Mutating a minibinder against an Smr domain-containing protein

The surface this binder covers runs across helices, a strand and nearby loops, mixing acidic side chains with leucines and a tryptophan. It belongs to an Smr domain-containing protein from the Bacteroidota/Chlorobiota group. All structures and effects on binding described here are computed, not measured.

The target sequence, possibly one domain of the protein: MLRRPTLTDDGRAVTLDLHGARIAEAEHLARRAAQEASGAGRSTLRIVHGASTTDWDGGNRTVKTALLDLLDSGALDAWVASEHLTEGAMLLGLSASGAPDRRRLTIGDL

The starting binder, 71 residues long: MEKFLKKLKIVKKIVESLKDDEQVQKIKRRVKVFEKKINSAIKTGEVSDEIITSLKLQYKHIIFKIKDKLN

Predicted complex (target, then binder):
């Protein structure tokens, strides 16, 4: 069955699962998630893009490479202070600027 | 960690030789992230398999971007 992006929020960390997203959708959701999670006082944003996604062999654009390009462009700098890359996900440390919001974020907020 | 320091030195030298445009600026930004990660691992002395894997991913991405620039 078709996978659609999902978002979970435990009040401290947000996980955005981008399986099923097209590249433009993934870029939009990643930017919105960084913005909303930072604004809600979350510590981290985990963006899941899958270990099987790779561009090492020929420059094919993927969700993974598009997200890395987004990071490298500085587009997320207002909300992201640090990063840690893993095979299937990237862990982003957020620039927390407010008290944690009790309301949990959902994918519909993006 | 000595292997990653050698890799860092090599990619820094390559990137310095490239025409400095927006694409190269993005590569330089990624190289700085790679350097910070290497230096942090050296300073703490804690080098887990997770850290090694993350460093390998950083290097692969840098090499991919350099090859793309040179294409």
């Amino acid at each position: 069955m078709l996978r659609r992006p999902t978002l979970t929020d435990d009040g401290r960390a947000v996980t955005l699962d981008l399986h099923g997203a097209r590249i433009a959708e993934a870029e939009h959701l990643a930017r919105r998630a960084a913005q909303e999670a930072s604004g809600a006082g979350r510590s981290t944003l985990r963006i899941v893009h899958g270990a099987s996604t790779t561009d090492w062999d020929g420059g094919n654009r993927t969700v993974k490479t598009a997200l890395l390009d987004l990071l490298d462009s500085g587009a997320l700098d207002a909300w992201v202070a640090s990063e840690h890359l893993t095979e299937g996900a990237m862990l982003l440390g957020l620039s927390a600027s407010g008290a944690p919001d009790r309301r949990r974020l959902t994918i519909g907020d993006l | 960690m000595e292997k990653f320091l050698k890799k860092l030195k090599i990619v820094k030298k390559i990137v310095e030789s490239l025409k400095d445009d927006e694409q190269v600026q993005k590569i330089k930004r990624r190289v700085k992230v790679f350097e910070k990660k290497i230096n942090s691992a050296i300073k703490t002395g804690e080098v887990s398999d997770e850290i090694i894997t993350s460093l390998k991913l950083q290097y692969k991405h840098i090499i991919f971007k350099i090859k793309d620039k040179l294409n």

The binder's second helix faces target D72, S73, E83 and H84, while its third runs from target H84 and L85 toward W56 and D69. Each step mutates the working design, meaning the best binder so far.

Which is predicted to bind more strongly, the starting binder or its K37->F, K60->F variant? The starting binder, by far. Binder K37 hydrogen-bonds to target H84 and the E83 backbone, and binder K60 rests against target W56. Phenylalanine cannot make those hydrogen bonds, but the variant has no reliable modelled placement, and either mutation could be responsible.

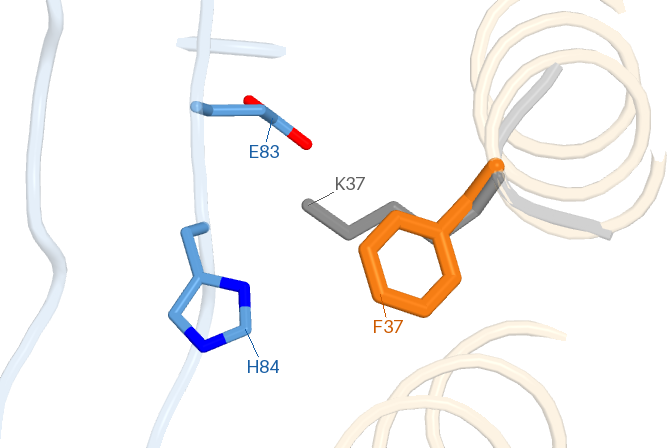
K37->F is overlaid on the earlier pose near target E83 and H84, with the old side chain gray, the new one orange and target residues blue. Only one of the repeated predictions is pictured each time, with dashes for its possible hydrogen bonds; the discussion ignores those that don't recur across predictions.

What is the predicted binding outcome of A41->V with F64->Q? A reduction. Binder A41 has no steady target contact, whereas F64 lies against target W56 and G59. Losing aromatic packing is a plausible cause, though the variant's position is uncertain and the valine may contribute.

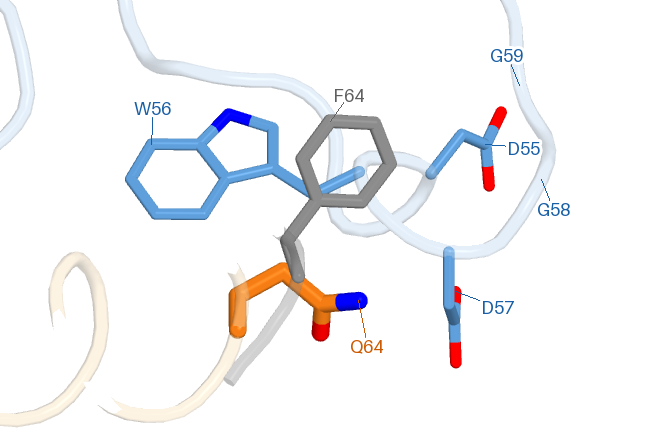
F64->Q is shown near target W56 and G59.

Would swapping the working design for its R30->Y variant improve predicted binding? No, it is a large setback. R30, on the binder's second helix, forms salt bridges with target D72 and E83. No dependable pose emerges with tyrosine, which presumably cannot replace a positive charge between two carboxylates.

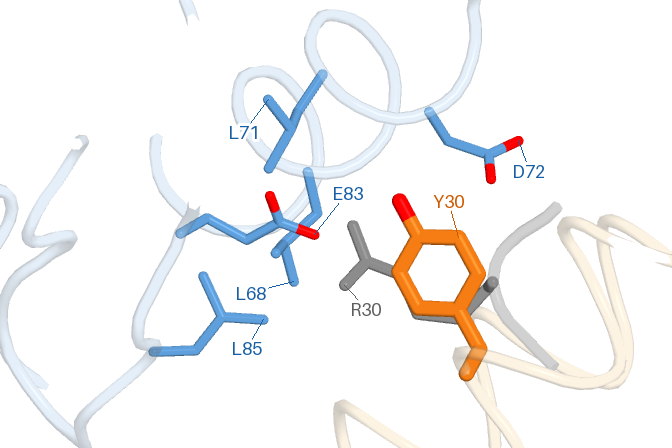
R30->Y is shown near target D72 and E83.

Does R30->K with K60->G weaken predicted binding? Yes, greatly, and the complex becomes uncertain. Lysine keeps the charge facing target D72 and E83 but may lack arginine's reach. Glycine removes the side chain touching target W56 and can destabilize a helix, so the loss cannot be assigned to either alone.

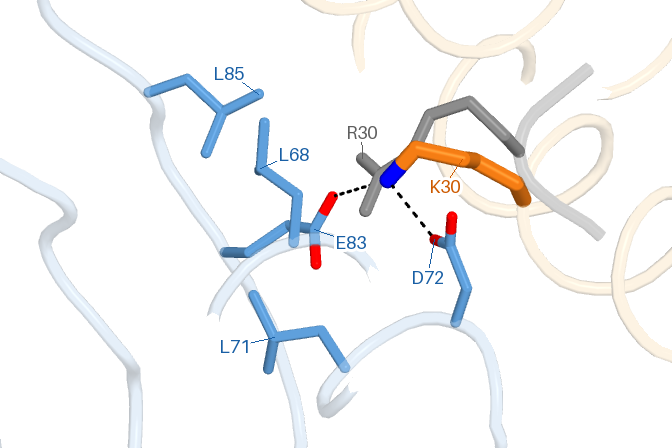
R30->K is shown near target D72 and E83.

How does R30->N with F64->L compare with the working design in predicted affinity? It falls far short. Asparagine is short and neutral, unable to form salt bridges to target D72 and E83, and leucine offers target W56 no aromatic ring. Without a trustworthy pose, both explanations remain inferences.

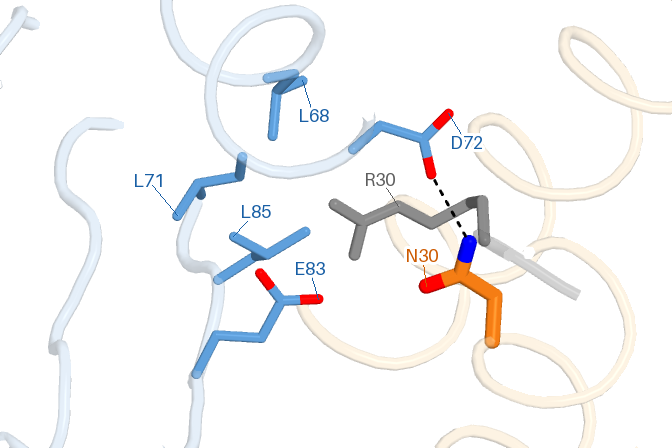
R30->N is shown near target D72 and E83.

Is K37->R with E50->A worth synthesizing for tighter binding? No, it is predicted to bind much worse. Binder K37 and E50 both hydrogen-bond to target H84, from different helices. Alanine cannot do so and arginine has a different geometry, which may disturb this end of the interface, though the new contacts cannot be established.

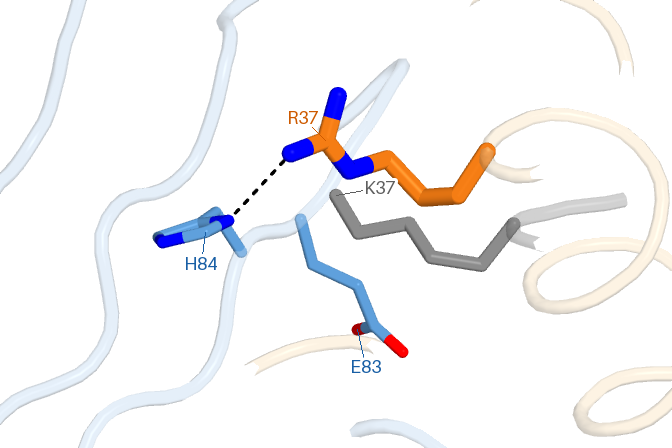
K37->R is shown near target E83 and H84.

Which ranks higher in computed binding, K37->L with L57->Y or the working design? Neither; they look equivalent, so the working design stays. Binder L57 packs against target L85, T86 and E87, and tyrosine there adds hydrogen bonds to target D55 and K64. Binder R29 and Q58 also gain interactions with target E83. However, L37 loses lysine's hydrogen bonds and only grazes target H84, which binder E50 releases. The gains and losses seem to cancel.

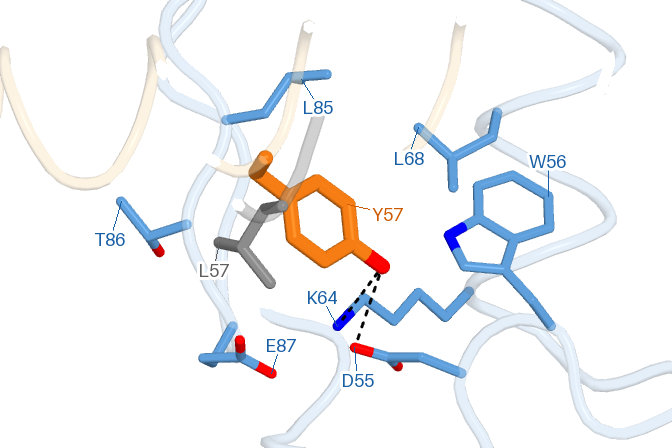
L57->Y is shown among target D55, K64, L85 and E87.

What happens to predicted binding with L57->S and K60->F? It drops sharply, leaving no well-defined pose. Serine is probably too small and polar to replace leucine against target L85, T86 and E87. Phenylalanine, replacing the lysine beside target W56, could also be at fault.

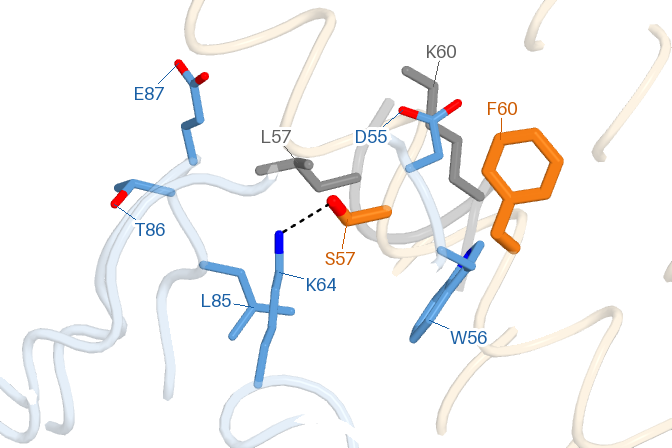
L57->S and K60->F are shown near target W56, L85, T86 and E87.

Would adopting R30->I with F64->Y improve modelled binding? No, it is a setback. Isoleucine cannot keep the salt bridges to target D72 and E83, while tyrosine adds a hydroxyl to the ring that meets target W56 and G59. The variant cannot be placed reliably, and the hydroxyl's own effect is unknown.

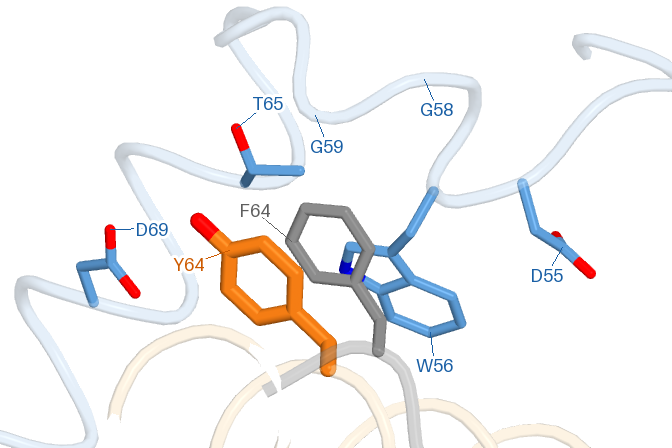
F64->Y is shown near target W56, G59 and T65.

Is V33->K expected to make this a weaker binder? Not weaker; the prediction is much stronger, and this becomes the working design. Valine on the second helix merely packs against target E83. Lysine keeps that packing and forms salt bridges with both D72 and E83, alongside binder R30. A second positive charge at this acidic pair apparently outweighs the hydrogen bonds lost by binder R29, K37 and H61.

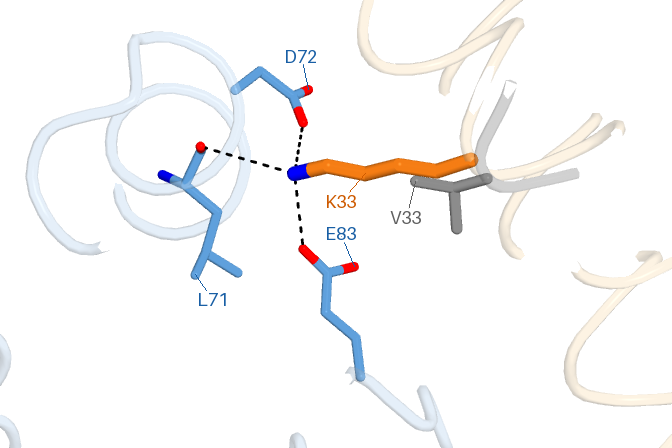
V33->K is shown near target L71, D72 and E83.

How does the computed affinity of K26->R with H61->R compare with that of the new working design? It falls far short. Binder R26 touches target D72 and S73 just as lysine does. Binder R61 gains salt bridges to target D69 and D72 but leaves T65, and binder K33 loses its bridge to D72. The new arginine may be competing for a carboxylate that is already well served.

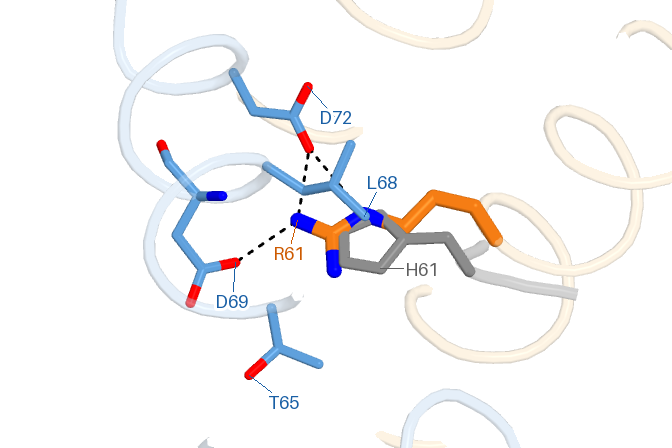
H61->R is shown near target T65, L68, D69 and D72.

Is K60->V worth making if the goal is tighter binding? No, it is predicted to bind worse. Valine still touches target W56, but neighboring binder H61 loses its packing against target T65. A beta-branched residue, less comfortable in a helix, may shift the local fit.

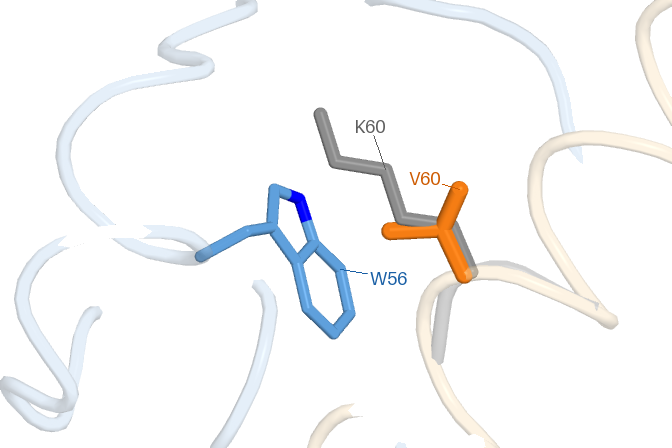
K60->V is shown beside target W56.

Which is modelled to bind more strongly, R30->V or the working design? The working design, by a wide margin. Valine touches target D72 but forms neither of arginine's salt bridges, and binder K33 also loses its bridge to D72. Binder H61 and K65 pick up contacts with that aspartate, apparently without replacing what R30 supplies.

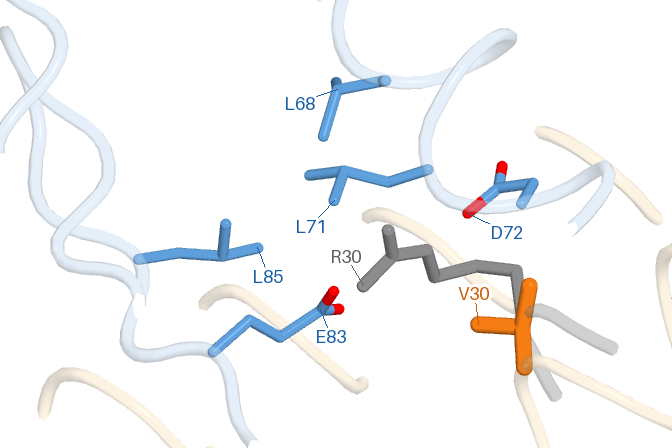
R30->V is shown near target D72 and E83.

What is the computed binding outcome of E50->Q with Q58->H? An improvement, and both mutations are carried forward. Binder position 50 goes from hydrogen-bonding with target H84 to scarcely reaching it, and H58 packs against target L85 as glutamine does. These contacts do not explain the gain, although removing a negative charge near an acidic surface might help.

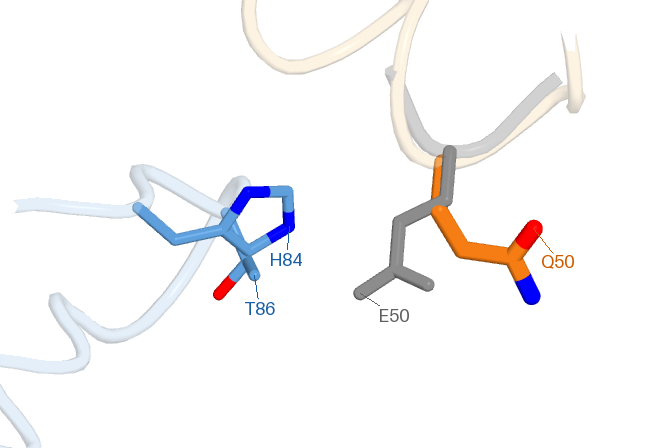
E50->Q is shown near target H84 and T86.

Would switching to L57->F improve predicted binding? No, it is a major setback. Phenylalanine keeps leucine's contacts with target L85, T86 and E87 and adds W56. Yet binder K37 loses its hydrogen bond to target H84, and binder H61 leaves target T65. This ring may fit only by shifting other parts of the interface.

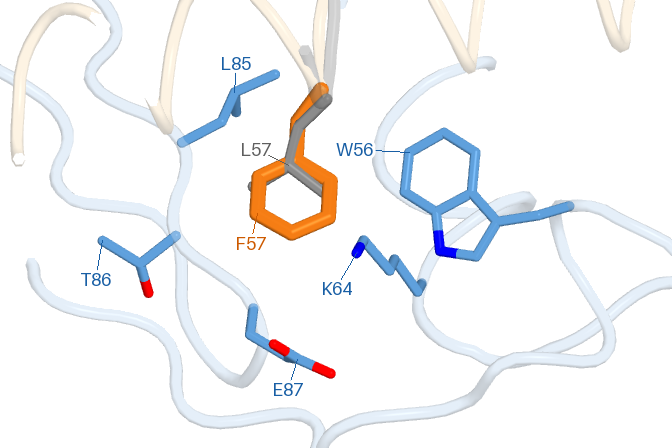
L57->F is shown among target W56, L85, T86 and E87.

Do S54->D and H61->Y weaken modelled binding? No, they strengthen it, and both join the working design. Aspartate keeps serine's hydrogen bond to the target L85 backbone and adds packing against H84. Tyrosine keeps histidine's contacts with target T65 and L68, reaches W56 and hydrogen-bonds to the D69 backbone. Binder K26 gains a salt bridge to target D69, while binder K37 trades its hydrogen bond from target H84 to the E83 backbone. Fuller coverage probably helps, but neither mutation can be credited alone.

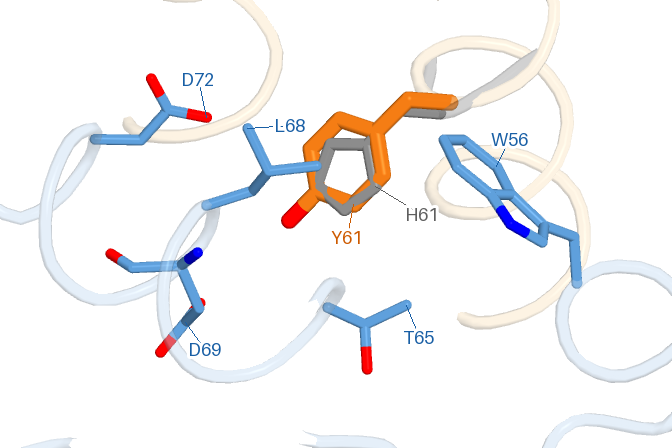
H61->Y is shown among target W56, T65, L68 and D69.

How does H58->L compare with the working design in expected affinity? It falls far below it. Binder H58 lies against target L85, seemingly a natural partner for leucine, yet the variant finds no convincing pose. Histidine's flat shape or polarity may matter in a way this contact does not reveal.

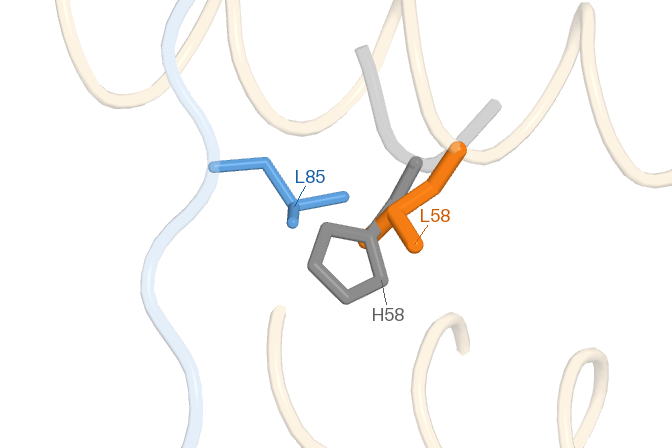
H58->L is shown beside target L85.

Is K26->R with Y61->E worth synthesizing for a tighter hold? No, it is expected to bind worse. Binder R26 loses lysine's salt bridge to target D69. Binder E61 retains only L68 of tyrosine's target partners and brings a negative charge close to D69 and D72, while binder F64 leaves target G59. Repulsion and lost packing plausibly both contribute.

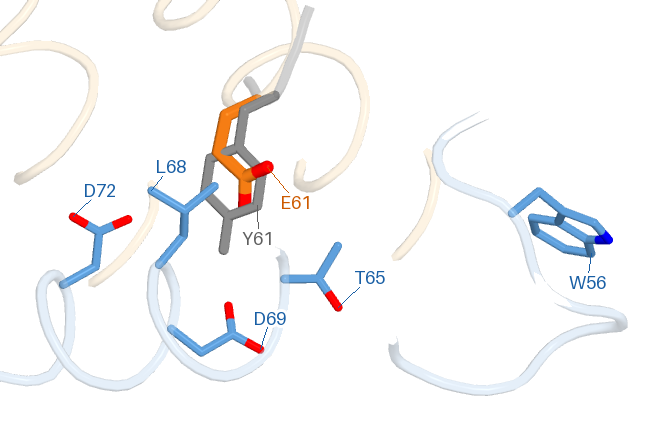
Y61->E is shown near target L68, D69 and D72.

The best design overall carries V33->K, E50->Q, S54->D, Q58->H and H61->Y. Its interface is modelled with confidence, and it is predicted to bind far better than the starting binder.

Its sequence: MEKFLKKLKIVKKIVESLKDDEQVQKIKRRVKKFEKKINSAIKTGEVSDQIITDLKLHYKYIIFKIKDKLN

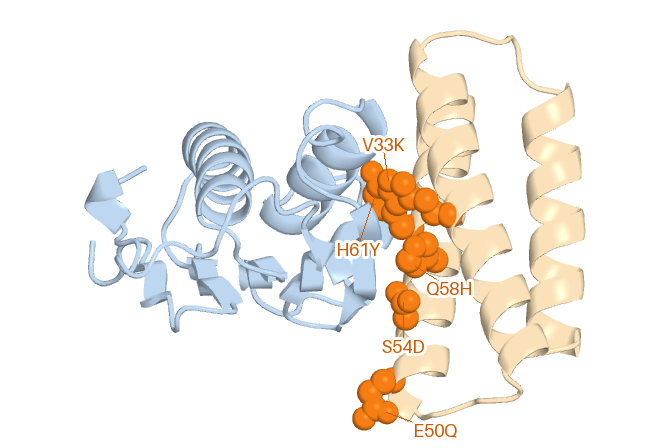
The whole final complex shows the target in pale blue and the binder in pale orange, with side chains that differ from the start as orange spheres.

The predictions favor a second helix that presents positive charges to the target's acidic patch. Binder R30 and K33 each bridge target D72 and E83, and single mutations support both choices. Binder K26 and, from the third helix, K65 pair with target D69, while binder K37 hydrogen-bonds to the target E83 backbone.

Along the third helix, they favor particular shapes: binder L57 and H58 against target L85, and aromatic Y61 and F64 around target W56 and T65, with D54 beside target H84 and a neutral Q50. The support for positions 50, 54, 61 and 64 comes only from paired mutations.

The predictions argue against replacing binder R30, and against phenylalanine at 57, leucine at 58 or valine at 60. Less directly, they disfavor a charge of either sign at 61, and added contacts that come at the cost of the salt bridges to target D72 and E83.